The target is the phosphatase NudJ from Pseudomonadota.

Target sequence: MIWTPHVTVAAVAEENGRFLLVEEVVDGRRCFNQPAGHWDPGETLLEAVTRETLEETGHFFRPEYLTGIYHWEYPAKNLTYLRFAFGGHLGTRDTSRALDAGIIGPVWLTPEEMAAREGEMRSVMVQRCMADYRAGQRYPLELLHMV

Starting binder: METEEEKWKRLRRKLSKVFFRNDVDVDLSKVSEMSPDELEELFREYAGKILTGEQLERLMEVLGKYRESSLMFFKKGVEFIEEAMNEKARAFQQ

In silico complex, binder last:
């Protein structure tokens, strides 16, 4: 098998000082992550982050800028992630839609709550993406070209 | 009115999301070309990384009933795995 990284997207969304996260169970432990998932064949990165946010939280997410692009190694599992993190706005939540299997549900946490629960974050990227967003790190979506 | 091709695509995506969420690296692009025996090996190797031994034995028992169709075999496997993940999630809401 040819080695490939996991190219992923994540939504960084804040309302009233709280960040939208997804509560899930991984390896028998409760975890929090941004709405996030694989970039799938046949979609743009922007379409992927909108789709994943809808599927995991029921929210329509409109990406407006990149917060950052993150390379993370998970050596214990020999996994490499390349995460495109987007800042943007949430639309209306569609509560009639079933969420993805294994999702407990959306949750809104302050940065202080996230810090207090650092051991429950899915990876170091969760805190890093939030911190960079809060620092005002933004890159224009025009960086992403469809050729 | 879902075509067989559309069913395969939908099921692949569902399973891929479960595996991704659990950090399981697997190539599902060719599952529609696999026999039930090949699909069984795939489930043993990769679902075995996220299911308990008891759950995996139960999965194999269920799948044994659907060997006449790779699509049905795969569908039942995906349904079982998704149900197992939802049971985990519900346990944490208690």
């Amino acid at each position: 098998m040819i080695w490939t990284p996991h190219v992923t997207v994540a939504a960084v969304a804040e309302e009233n000082g709280r960040f939208l996260l997804v509560e899930e169970v991984v390896d028998g432990r409760r975890c929090f992550n941004q709405p996030a998932g694989h970039w799938d064949p046949g979609e743009t990165l922007l379409e992927a982050v909108t789709r994943e946010t809808l599927e995991e939280t029921g929210h329509f997410f409109r990406p407006e800028y990149l917060t950052g692009i993150y390379h993370w190694e998970y050596p214990a599992k020999n996994l490499t992630y390349l995460r495109f993190a987007f800042g943007g706005h949430l639309g209306t939540r569609d509560t009639s839609r079933a969420l993805d299997a294994g999702i407990i549900g959306p949750v809104w946490l302050t940065p202080e709550e996230m810090a207090a629960r650092e051991g429950e974050m899915r990876s170091v990227m969760v805190q890093r993406c939030m911190a960079d967003y809060r620092a005002g790190q933004r890159y224009p979506l025009e960086l992403l070209h469809m050729v | 009115m879902e075509t067989e091709e559309e069913k395969w695509k939908r099921l692949r995506r569902k399973l891929s999301k479960v595996f991704f969420r659990n950090d399981v690296d697997v190539d599902l692009s060719k599952v529609s070309e696999m026999s039930p025996d090949e699909l069984e090996e795939l489930f043993r190797e990769y679902a075995g990384k996220i299911l308990t031994g008891e759950q995996l034995e139960r999965l194999m028992e269920v799948l044994g009933k659907y060997r006449e169709s790779s699509l049905m075999f795969f569908k039942k496997g995906v349904e079982f795995i998704e149900e197992a993940m939802n049971e985990k999630a519900r346990a944490f809401q208690q």

Every structure and binding outcome here is a computed prediction, not an experimental measurement.

Problem: M60, in the binder's third helix, makes no steady target contact. Is the M60F variant worth synthesizing for tighter binding?

Solution: Probably not; predicted binding looks unchanged. Phenylalanine finds no partner either, so the starting binder remains the template, the best design so far.

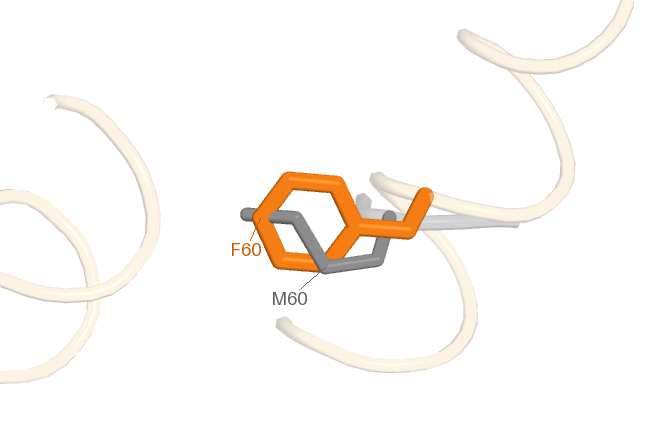
M60F, with the old side chain gray and the new one orange; target residues, blue in these close-ups, are too distant to appear. Dashes in these pictures mark polar contacts in a single prediction; the discussion ignores those that don't recur across predictions.

Problem: F20, in the binder's first helix, rests against target T8, G37, H38 and Y81. Would F20H be considered affinity-maturing?

Solution: Yes, predicted affinity improves. H20 both packs against and hydrogen-bonds to target H38, suggesting that this site rewards a ring with polar atoms. Elsewhere, binder Q93 gains a hydrogen bond to the target's I104 backbone, while binder D23 leaves target L79. This variant becomes the template.

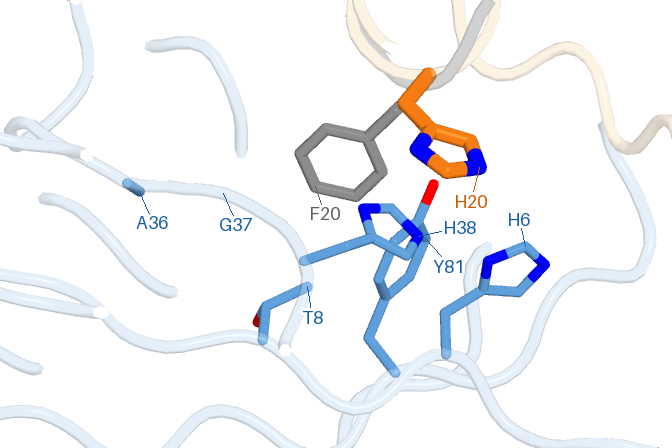
F20H beside target T8, G37, H38 and Y81.

Problem: A89, in the binder's fourth helix, sits against target G102 and I104. Weaker or stronger: the binder with A89Y?

Solution: Much weaker, by prediction. Tyrosine adds hydrogen bonds to the target backbone at V25 and G102, but binder M85 loses target A101, and binder F92 and Q93 lose contacts with target I104. The bulky ring probably displaces its neighbors.

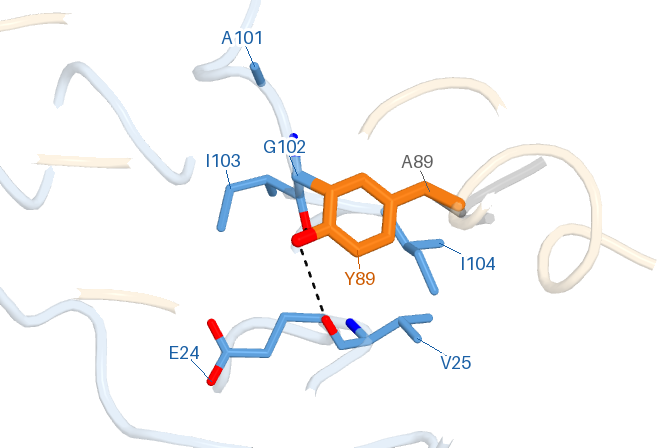
A89Y beside target V25, G102 and I104.

Problem: K9, in the binder's first helix, has no lasting contact with the target. What would you anticipate from K9E?

Solution: Essentially no change in predicted binding. Glutamate also stays clear of the target, which likely explains why reversing the charge matters little. The template stands.

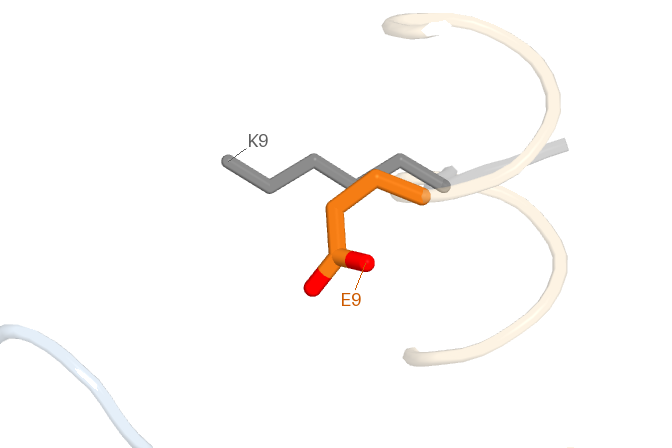
K9E, with no target residue near enough to draw.

Problem: R21, in the binder's first helix, forms salt bridges with target E24, E56 and D100, packs against I103, and hydrogen-bonds with A101 and R122. How does R21I stack up against the template?

Solution: Far behind in predicted binding. The variant has no reliable placement on the target. A short, branched hydrocarbon cannot pair with the acidic cluster, which is a likely cause.

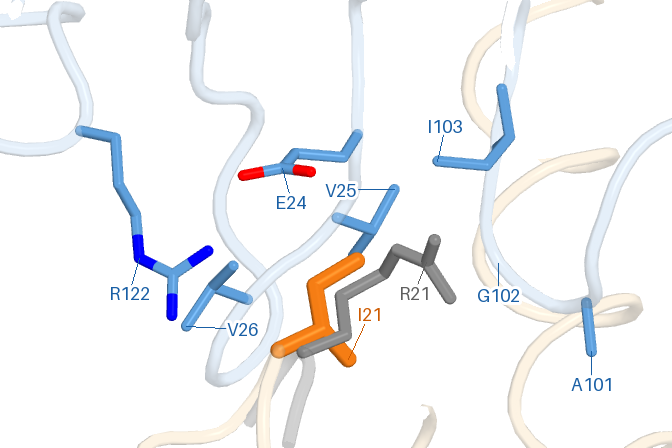
R21I beside target E24, A101, I103 and R122.

Problem: N22, in the binder's first helix, only grazes target V25, V26, D27 and K77. Is N22Q worth synthesizing?

Solution: Yes, likely worth it, as predicted binding improves. Glutamine hydrogen-bonds to the target backbone at V25 and D27, its extra methylene apparently bringing the amide within reach. The backbone of binder H20 also gains a hydrogen bond to target R122, and binder R21 now touches target G102, though binder K17 packs less against target D100. The template now carries F20H and N22Q.

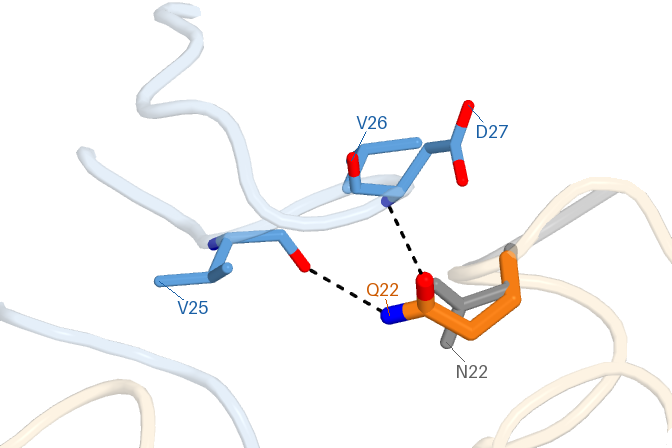
N22Q beside target V25, V26 and D27.

Problem: Binder R21 pairs with target E24, E56 and D100 and lies against G102 and I103. Would R21H count as affinity-maturing?

Solution: No, it erodes predicted affinity. Histidine hydrogen-bonds to target E24 and keeps the backbone bond to R122, but the salt bridges and packing disappear. It is probably too short, and too seldom charged, to replace arginine.

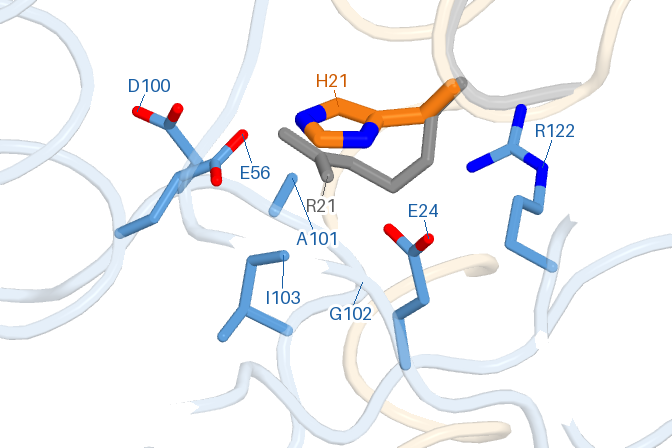
R21H beside target E24, E56, D100 and R122.

Problem: Binder H20 packs against target H38 and hydrogen-bonds with both H38 and R122. Weaker or stronger: the template with H20F?

Solution: Much weaker in the prediction. Phenylalanine regains its contacts with target T8, G37 and Y81 but loses the hydrogen bonds, while binder R21 and M85 slip off target G102 and A101, respectively. Even with Q22 present, polar pairing appears to be worth more than broader packing, so H20 stays.

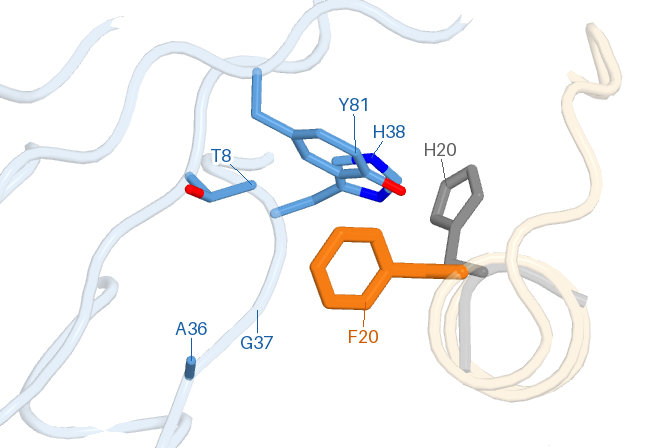
H20F beside target T8, G37, H38 and Y81.

Problem: R13, in the binder's first helix, forms salt bridges with target D40 and E55 and lies against the like-charged R51. What would you expect from R13H?

Solution: Essentially no change in modelled binding. Histidine hydrogen-bonds to the same acids and no longer crowds target R51. Lost attraction and relieved repulsion may cancel. The template keeps R13.

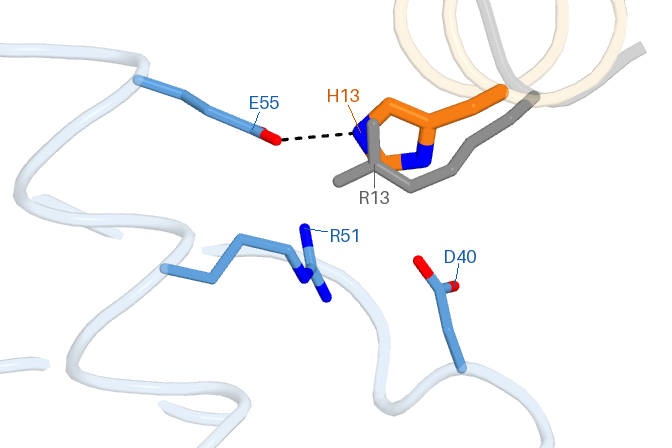
R13H beside target D40, R51 and E55.

Problem: F92, in the binder's fourth helix, packs against target V25, R30 and I104. How does F92Q compare with the template?

Solution: It falls behind in predicted binding. Glutamine still touches target V25 and I104 but not R30, and binder Q93 loses its hydrogen bond to the I104 backbone. An aromatic ring probably covers this largely nonpolar patch better than an amide does.

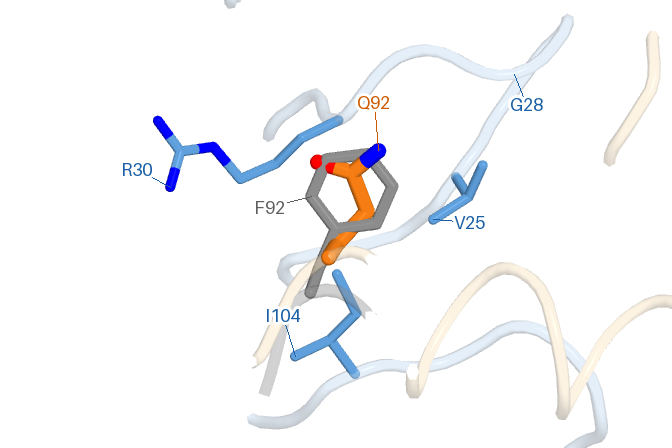
F92Q beside target V25, R30 and I104.

Problem: Binder R21 reaches among target E24, E56 and D100. Is R21E worth synthesizing for tighter binding?

Solution: No, it is predicted to bind far worse, and no dependable bound arrangement emerges. Glutamate would bring a negative charge to an already acidic site, plausibly turning attraction into repulsion.

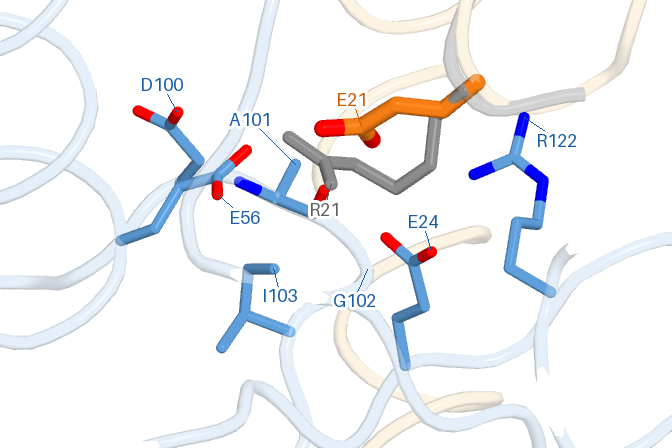
R21E laid onto the template's pose, near target E24, E56 and D100.

Problem: Besides its salt bridges, binder R21 packs against target E24, G102 and I103. Would R21L be considered affinity-maturing?

Solution: No, predicted affinity drops. Leucine preserves that packing and the backbone bond to target R122, while binder K17 and Q22 pick up contacts with target D100 and K77, respectively. Yet the salt bridges and the hydrogen bond to target A101 are gone, suggesting that packing cannot replace arginine's charged tip. The contacts do not explain why leucine fares better than isoleucine.

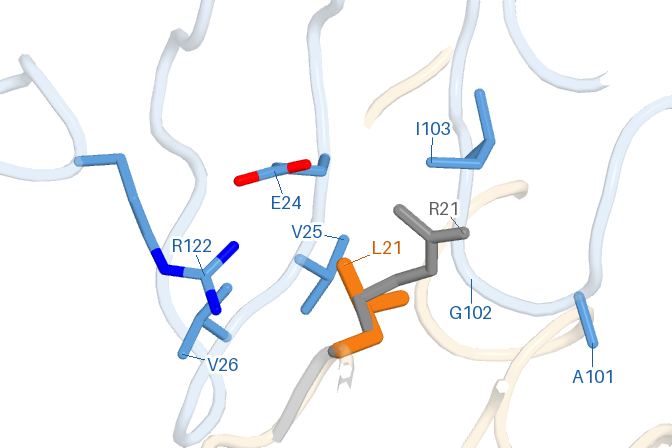
R21L beside target E24, G102, I103 and R122.

Problem: Binder A89 nestles against target G102 and I104. Weaker or stronger: the binder with A89E?

Solution: Much weaker, as modelled. Glutamate touches target I104 but loses G102 and finds no partner for its charge. Taken with A89Y, this suggests a snug site that suits a small, nonpolar side chain.

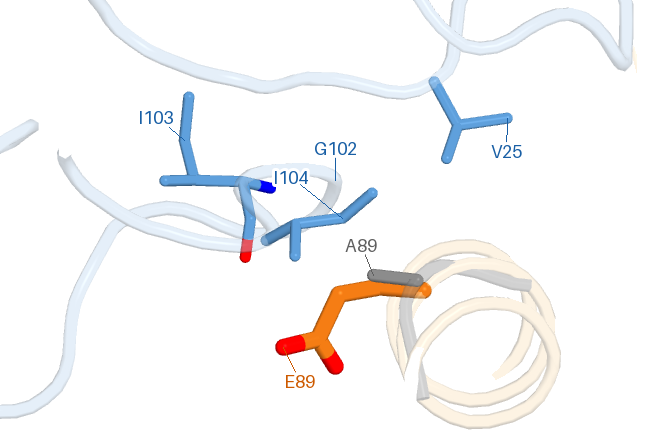
A89E beside target G102, I103 and I104.

Problem: K88, in the binder's fourth helix, just brushes target V25. If you tried K88R, what would you anticipate?

Solution: Essentially no change in predicted binding. Arginine keeps the charge and makes the same glancing contact, so the target probably senses little difference. The template is unchanged.

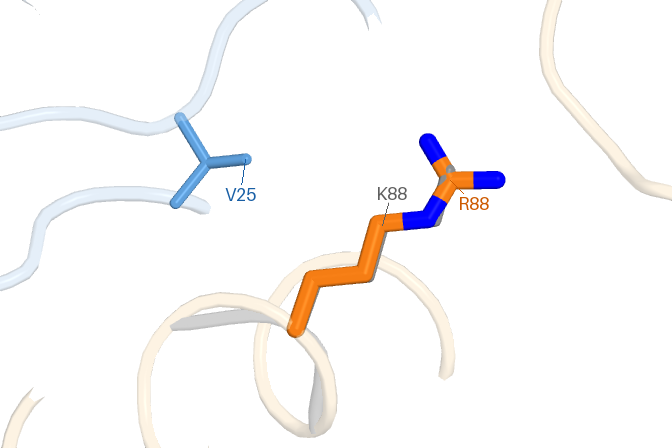
K88R beside target V25.

Problem: D23, in the loop after the binder's first helix, touches target Y74 and K77, hydrogen-bonds to Y81 and forms a salt bridge with R122. How does D23N stack up against the template?

Solution: Roughly level in predicted binding. Asparagine loses target K77 and Y81 but still touches Y74 and hydrogen-bonds to R122. A neutral polar partner may be enough here, though D23 stays in the template.

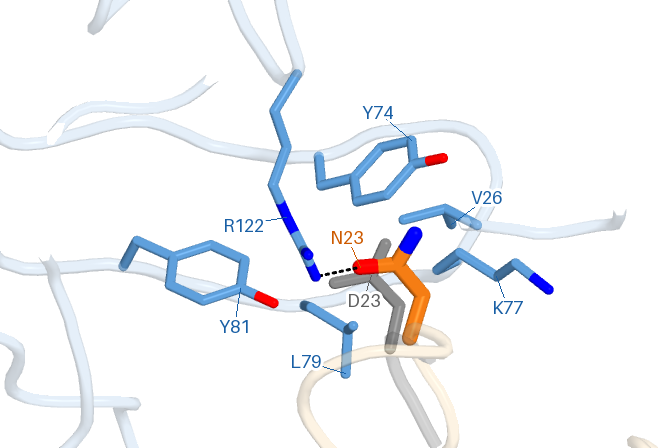
D23N beside target Y74, K77, Y81 and R122.

Problem: K17, in the binder's first helix, forms salt bridges with target E52, E55 and D100, close to the like-charged R51. Is K17G worth synthesizing?

Solution: No, it is predicted to bind far worse, with no convincing position on the target. Glycine offers the acids no side chain and may also loosen the helix that carries H20 and R21; this variant cannot separate those effects.

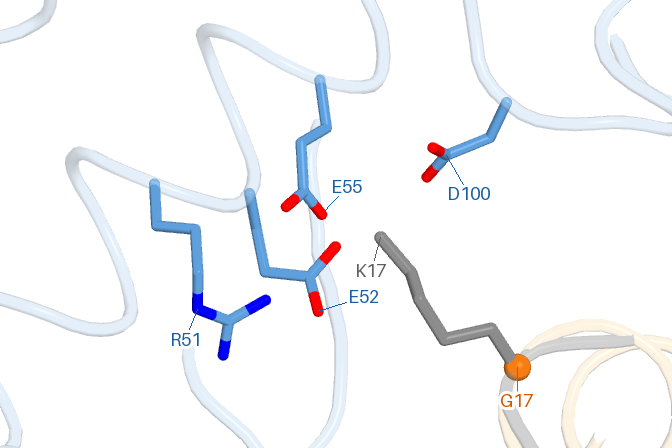
K17G laid onto the template's pose, near target R51, E52, E55 and D100.

The best design overall carries F20H and N22Q. It is predicted to bind far better than the starting binder, with a confidently modelled interface.

Final binder: METEEEKWKRLRRKLSKVFHRQDVDVDLSKVSEMSPDELEELFREYAGKILTGEQLERLMEVLGKYRESSLMFFKKGVEFIEEAMNEKARAFQQ

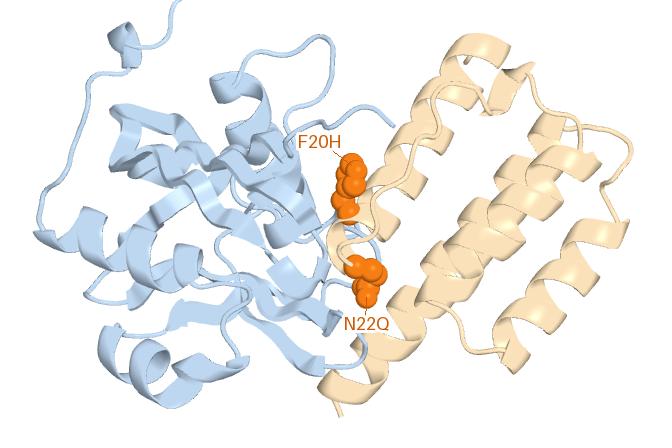
The final complex, with the target pale blue, the binder pale orange and the side chains that differ from the start as orange spheres.

On the binder's first helix, the predictions favor long, positive side chains facing the target's acids: K17 for E52, E55 and D100, and R21 for E24, E56 and D100. Between them, they favor histidine over phenylalanine at position 20, to hydrogen-bond with target H38. Glutamine is preferred at 22, where it reaches the target backbone at V25 and D27.

On the binder's fourth helix, they favor a small A89 against target G102 and I104, and an aromatic F92 across target V25, R30 and I104. Binder positions 13 and 23 tolerate the polar replacements tried, while the substitutions at 9, 60 and 88 make little difference. For predicted binding, the things to avoid are glycine at 17, a neutral or acidic residue at 21, bulk or negative charge at 89, and trading the ring at 92 for an amide.